OBP2 from the moth genus Mythimna belongs to the odorant-binding proteins, which carry small, greasy scent molecules. The chemical problem at this site is a mixed surface: helices rich in leucine, valine and phenylalanine form an oily patch, while R49, K53 and R97 bring positive charge to its edges. A binder must bury nonpolar side chains against the first without neglecting the second. Every effect reported here rests on how a structure prediction model scored the interface; the structures are computed too, and nothing was measured.

The target sequence: MSDFTCIILCALVMSISRVDAGVPLGLGDINAILLDCANKNKVTNDQLRAVVKSQDTTNVNPCFFACLFKKSRFLNGKGDLDVNAGLAYVKQVMPNRPEIAMVENVVKKCESVKNVPVKDGAAGCERAALVVACLVEQKKTLKPK

The binder is a 64-residue minibinder, and its starting sequence: SEERRARHRSLPPEEKEEVLEEAGEVLFLVLIAGPGLELFDDPEAAEDMADAIDVFLDEVEEQQ

Folding the sequences together gives this model.
Amino acid sequence: MSDFTCIILCALVMSISRVDAGVPLGLGDINAILLDCANKNKVTNDQLRAVVKSQDTTNVNPCFFACLFKKSRFLNGKGDLDVNAGLAYVKQVMPNRPEIAMVENVVKKCESVKNVPVKDGAAGCERAALVVACLVEQKKTLKPK
Amino acid sequence: SEERRARHRSLPPEEKEEVLEEAGEVLFLVLIAGPGLELFDDPEAAEDMADAIDVFLDEVEEQQ
């Protein structure tokens, strides 16, 4: 009984420690981030498909994007936008993705959002909504239909 | 297309894991960047990635 309990506790601690180590994210780490943020904010897989395929964010809880931005360092613990910190994190954990150059171009065009007043402070959901709206608008300038 | 998604689901386990990892990484970047799959220059590559992301999301849903 006690040996089994110790094994379970050790496994949980090791899982938490891997997140803190700053190593590149594996498939399980990305899944954990997406699942955690989606569950906490009641975002369905159909809503995620709509964002991917039609850039339709209108029904997605903006706190979901705040959760993702915080885990990717684009928002700090105070809810402030830090584009350079987020880009540095993404380049560190996904160094081989060719999409990063386009992501960098798009997010830098939306950096001015950091200066727009918001009312929810450290929660960051209002800031995230402003960032997402700006990012979706940039689509029109990158690849017009 | 369902044919492309069926192909992704039927891959050998090691190859399937690699495809799912790529789909999860791209999904994460698409979600934080906002513009969707239009970031891809090749329309066929964008469609193939959209299908891989569908399979990834189905796998995540089945874990629940």

In the starting model, the binder's second helix supplies most of the oily contact. Its L31 sits among the target's L48, V51, F64 and L68, and its I32 meets L68, F69 and F74. The third helix adds F56 and V60 near the target's L34 and L35, while the binder's D54 and D58 form salt bridges with R49.

The first variant combined H to L at position 8 in helix 1, E to F at position 25 in helix 2, and V to F at position 60 in helix 3. The predicted effect was neutral, so the starting design was kept. L8 touched only the binder's own F4. F25 kept the old contact with the target's M94 and added I30, and F60 reached N31 and L34 as well as L35. Meanwhile, the binder's F28, L29 and I32 each lost a target contact, which may have offset the gains.

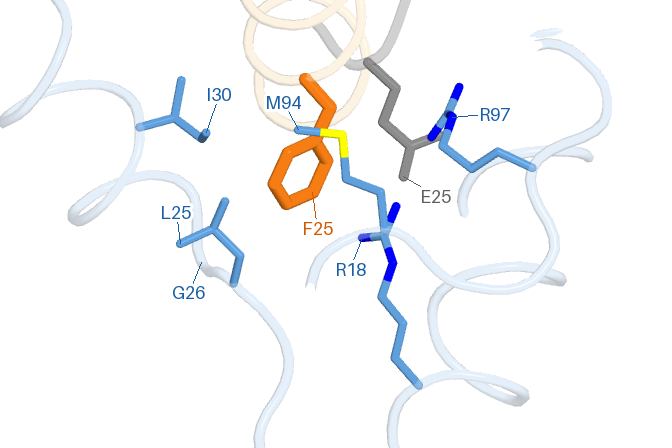
Close-up of E25F near the target's I30, M94 and R97, with the old side chain in gray, the new one in orange and the target's residues in blue. Throughout, dashed lines are the polar contacts of just the one model drawn; the text counts only contacts that most of the models share.

The next variant, again built on the starting design, made the edits L to Y at position 31 in helix 2, P to L at position 35 in the following loop, and V to F at position 60. It was a far better predicted binder and became the best design so far. Y31 kept the oily neighbors of L31, added L34 and V52, and made a hydrogen bond to the backbone of L48. L35 packed against E99, and F60 covered L34, L35, A38 and L48, where V60 had met only L35. Tyrosine plausibly suits its spot by being both aromatic and polar, but the edits arrived together and the credit can't be divided.

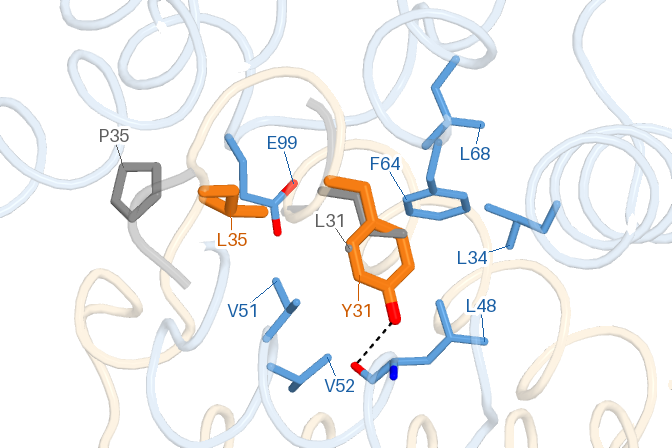
Close-up of L31Y and P35L, with the target's L34, L48, V51, V52, F64, L68 and E99.

On that new background came D to E at position 41 in a loop, F to N at position 60, and Q to D at position 64 near the end of the chain. Computed binding went down sharply, and the edits were dropped. Residue 41 had no steady target contact before or after. N60 kept only L35 from the set F60 had covered, and D64 lost the hydrogen bond that Q64 had made to the backbone of V43. A small polar side chain in an oily spot is a likely part of the problem, though no edit was tested alone.

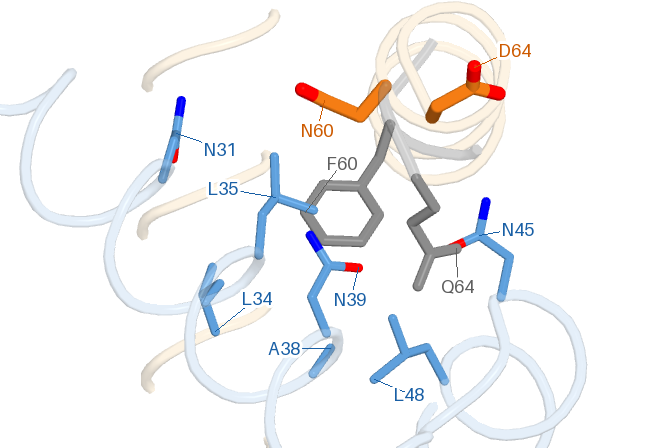
Close-up of F60N and Q64D, with the target's L34, L35, A38, N45 and L48 among the residues drawn.

Another variant carried E to D at position 17 and I to A at position 32, both in helix 2, and F to I at position 40 in a loop. The calculation strongly disfavored it, and the best design so far stood. Before the edits, I32 had packed against the target's L68, F69 and F74, and F40 against E99. Afterwards the model could not place the binder with confidence, so there are no new contacts to compare. Alanine offers much less oily surface than isoleucine, which may have contributed.

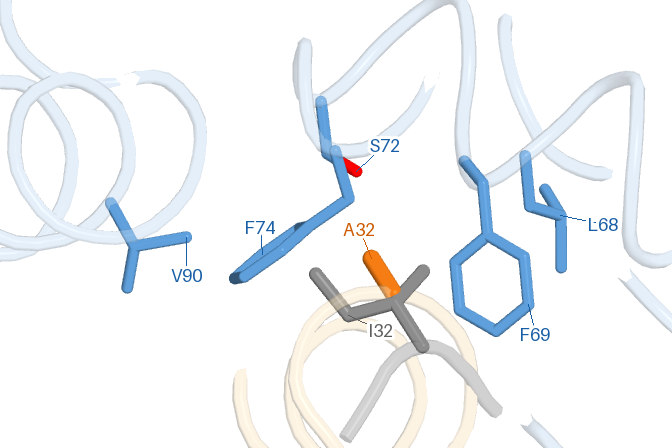
Close-up of I32A, with the target's L68, F69, S72, F74 and V90.

Two helix 2 edits, E to Y at position 21 and V to K at position 26, were then joined by D to R at position 54 in helix 3. This variant was predicted to be badly damaging and was not kept. E21 had rested on the target's G26 and L27, and D54 had held a salt bridge with R49. The prediction gave no trustworthy placement for the edited binder. Reversing the charge at position 54 would set arginine against arginine, a reasonable suspect but not an isolated cause.

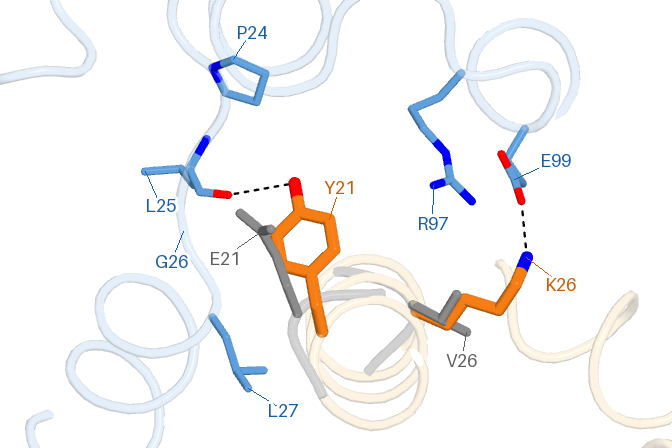
Close-up of E21Y and V26K, with the target's G26, L27, R97 and E99 among the residues drawn.

H to L at position 8 in helix 1 now returned by itself. It was favored by the calculation, a plain improvement, and joined the best design so far. Neither H8 nor L8 had a steady contact with the target. Elsewhere, the binder's L35 gained M102 and V103, and Q64 gained a hydrogen bond to N45. The contacts don't explain how a residue away from the interface would bring this about.

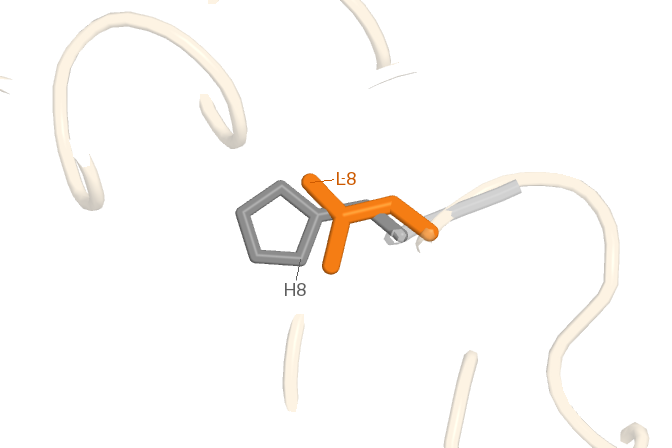
Close-up of H8L, where no target residue is near enough to be drawn.

At position 39, in the loop after helix 2, the edit was L to I. The variant was predicted to be tolerated, with no real change, and the best design so far stayed as it was. L39 had packed against the target's M102; I39 kept that contact and added E99. The two side chains are similar in size and equally nonpolar, which fits the flat result.

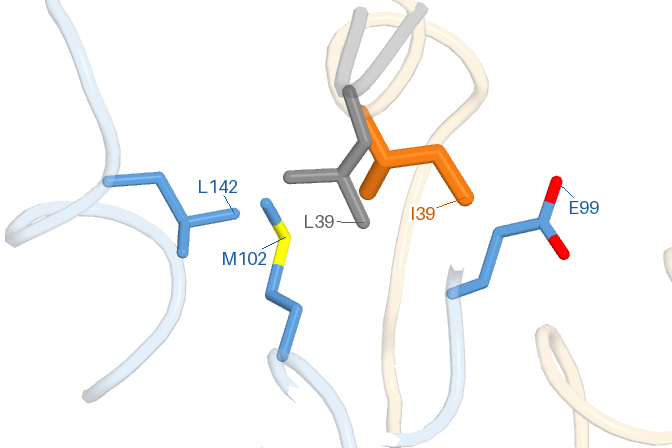
Close-up of L39I, with the target's E99, M102 and L142.

The edit E to K at position 25 in helix 2 was tried alone. Computed binding hardly moved, and E25 was retained. The glutamate had touched the target's I30, M94 and R97 and formed a salt bridge with R97. K25 touched the same residues but put positive charge beside positive charge. New hydrogen bonds elsewhere, from the binder's E21 and E38, may have made up for that loss.

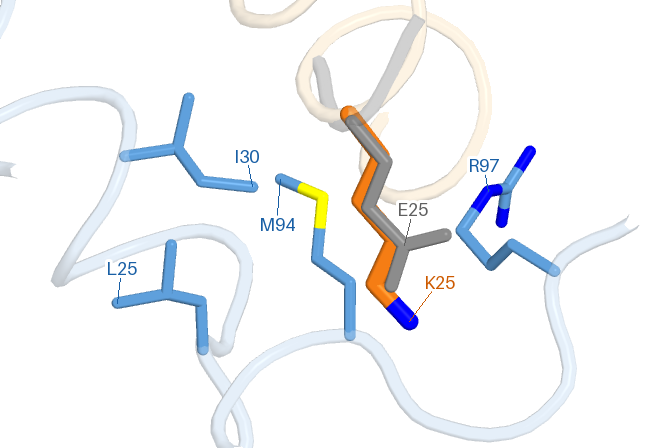
Close-up of E25K, with the target's L25, I30, M94 and R97.

Next came E to V at position 21 in helix 2, F to W at position 60 in helix 3, and Q to W at position 64. This was a far poorer predicted binder, and none of the edits went forward. W60 touched the same target residues as F60, so a contact list can look intact while the prediction collapses. V21 kept L27 but lost G26, and W64 gave up the hydrogen bonds to V43 and N45 for packing on L35 and N39. The bulk of two tryptophans may have been hard to fit, but the contacts don't settle it.

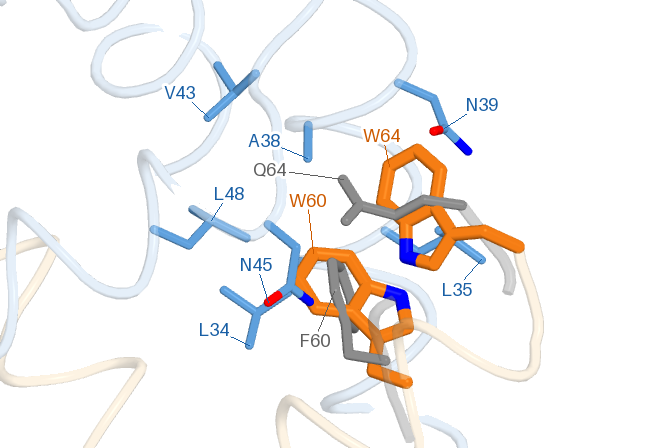
Close-up of F60W and Q64W, with the target's L34, L35, A38, N39, N45 and L48 among the residues drawn.

A different combination set E to K at position 21, A to L at position 33 near the end of helix 2, and Q to L at position 64. It was predicted to be advantageous, by a plain margin, and became the best design so far. K21 kept the contacts of E21 with G26 and L27. A33 had met only V103, whereas L33 packed against F74, I100, V103 and V107. L64 traded hydrogen bonds for packing on L35 and N45. The larger nonpolar side chain at position 33 is a plausible contributor, though the edits weren't separated.

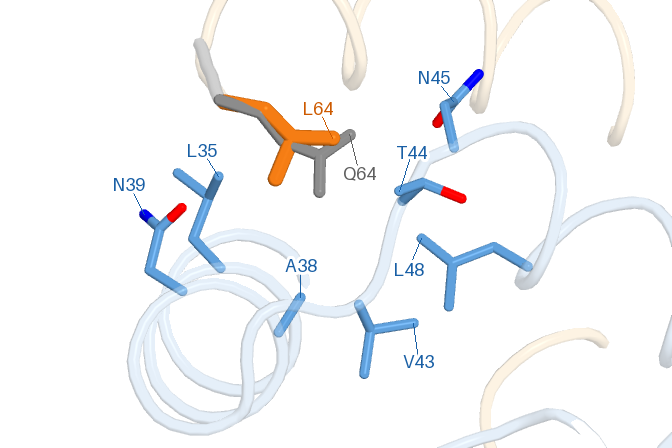
Close-up of Q64L, with the target's L35, A38, N39, V43, N45 and L48 among the residues drawn.

From this design, a variant was made with E to R at position 25 and L to M at position 29, both in helix 2, and D to V at position 58 in helix 3. The predicted effect was strongly negative, and the edits were discarded. R25 lost the salt bridge with R97 and faced it with like charge; V58 lost the salt bridge with R49. M29 still packed against M94 and I100. Losing negative charge beside two target arginines is the likeliest reading, with the share of each edit unknown.

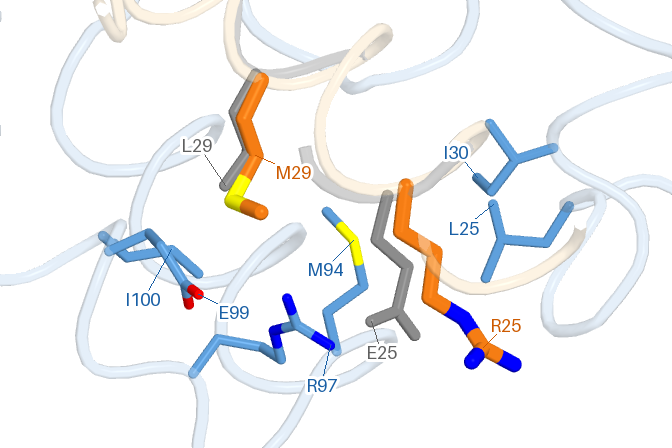
Close-up of L29M and E25R, with the target's I30, M94, R97, E99 and I100 among the residues drawn.

At position 32, in helix 2, I to P was tested alone. The calculation disfavored it heavily, and I32 remained. P32 still packed against the target's L68 and F69 and gained F65, but lost F74, and the neighboring L29 lost R97 and I100. Proline tends to disrupt helices, so the harm probably came through the helix itself as much as through the lost contact.

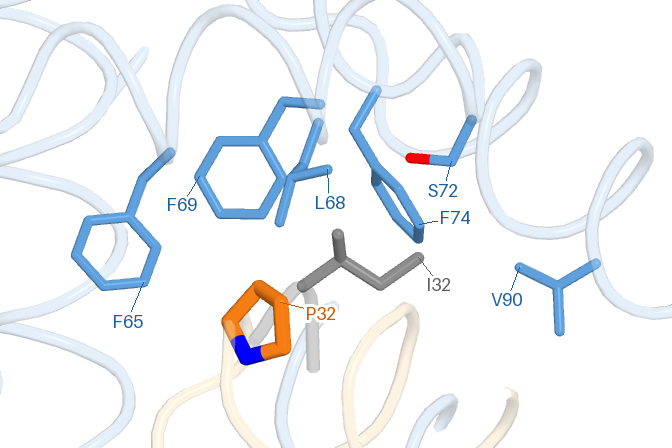
Close-up of I32P, with the target's F65, L68, F69, S72, F74 and V90.

The edit L to M at position 27, also in helix 2, left the prediction essentially unchanged, and the best design so far was kept. Both side chains only grazed the target's L34 and V52. Swapping one flexible, nonpolar residue for another at a marginal contact would be expected to matter little.

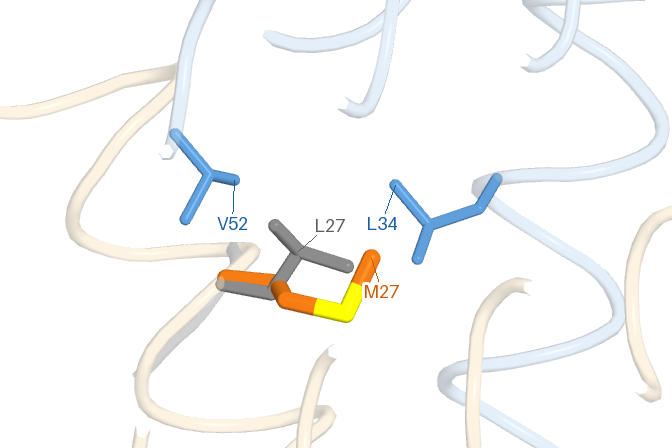
Close-up of L27M, with the target's L34 and V52.

Then K to L at position 21 and E to V at position 25, in helix 2, were combined with D to K at position 54 in helix 3. Computed binding fell steeply, and the variant was set aside. E25 had paired with R97, and D54 with R49 and K53. The model offered no reliable pose afterwards. Removing one negative charge and reversing another beside a basic surface is a plausible cause, but the bundle hides which edit did the harm.

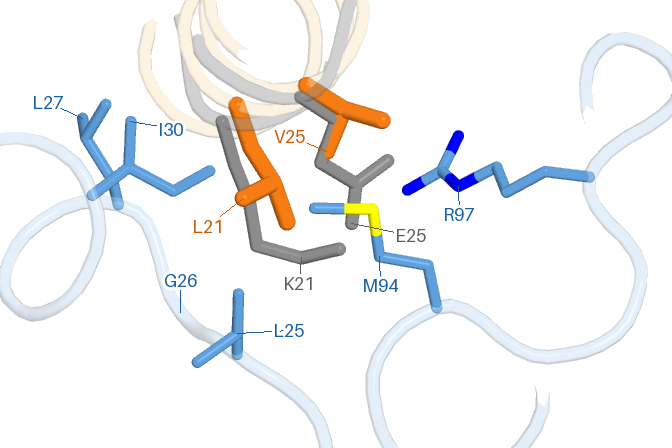
Close-up of K21L and E25V, with the target's G26, L27, I30, M94 and R97 among the residues drawn.

Position 37, in the loop after helix 2, was changed from L to K. This single edit was predicted to be severely damaging, and L37 stayed. The leucine had only a marginal contact with the target's V52, and K37 had no steady one. Yet the whole pose shifted: E25 lost its salt bridge with R97, while E22 gained one. A charged side chain may be poorly suited to this spot, but so slight a contact can't account for so large a drop.

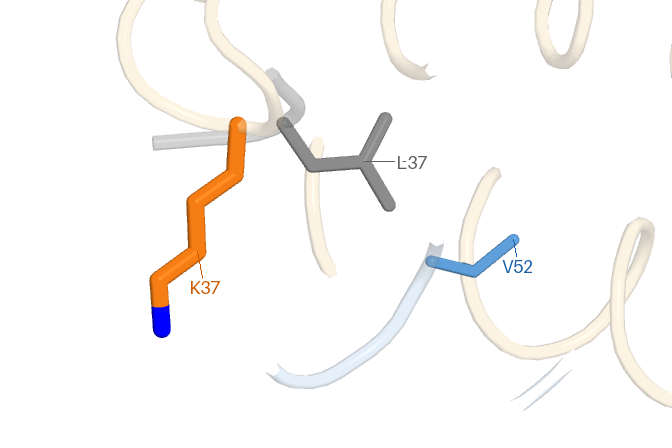
Close-up of L37K, with the target's V52.

E to K at position 25 was tried again, now on the improved background. This time it was a far poorer predicted binder, and E25 was kept. K25 packed against the target's I30 and M94 but lost R97 altogether, salt bridge included, and V26 lost its contact with R97 as well. The loss of opposite charge is the simplest explanation, though the same edit had been neutral earlier, so its cost depends on the surrounding design.

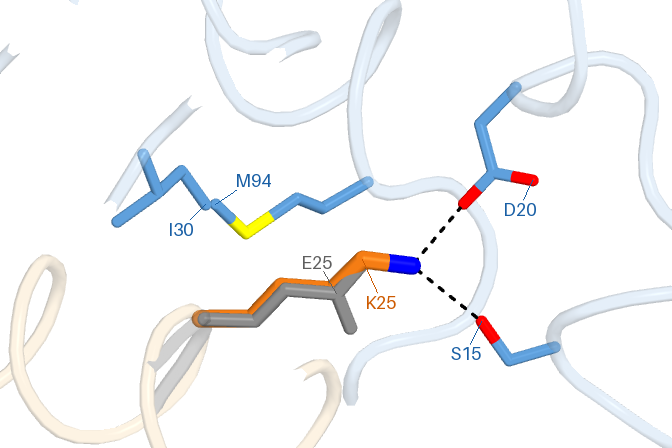
Close-up of E25K, with the earlier binder laid onto the new pose and the target's S15, D20, I30 and M94 drawn.

The overall best is therefore the design that gained L31Y, P35L and V60F together, then H8L, then E21K, A33L and Q64L together. It was predicted to be far better than the start, and its sequence reads: SEERRARLRSLPPEEKEEVLKEAGEVLFLVYILGLGLELFDDPEAAEDMADAIDVFLDEFEEQL

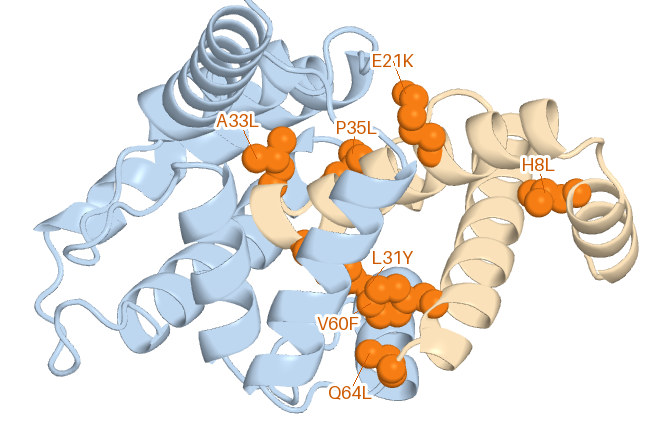
The whole complex, with the target in pale blue, the binder in pale orange and the side chains that differ from the start as orange spheres.

What this target wants, according to the predictions, is a greasy helix with acidic flanks. The binder's positions 31, 32, 33 and 60 carry the oily core. Position 31 favors tyrosine, which packs among L34, L48, V51, F64 and L68 and also bonds to the backbone of L48. Position 32 favors isoleucine against L68, F69 and F74; proline alone was very costly there, and alanine failed in company. Leucine at 33 and phenylalanine at 60 appear in the best design, but both came in bundles. Asparagine and tryptophan at 60 were only seen in bundles that failed.

Around that core, the predictions favor acids facing the target's basic residues: E25 toward R97, and D54 and D58 toward R49. Lysine at 25 ranged from neutral to very costly, while the basic or nonpolar replacements at 54 and 58 appeared only in losing combinations. Conservative nonpolar swaps at 27 and 39 were tolerated, but lysine at 37 was not. The things to avoid are helix breakers in helix 2, polar side chains in the oily core and positive charge beside R49 or R97. And H8L is a reminder that a predicted gain can come from a residue that never touches the target.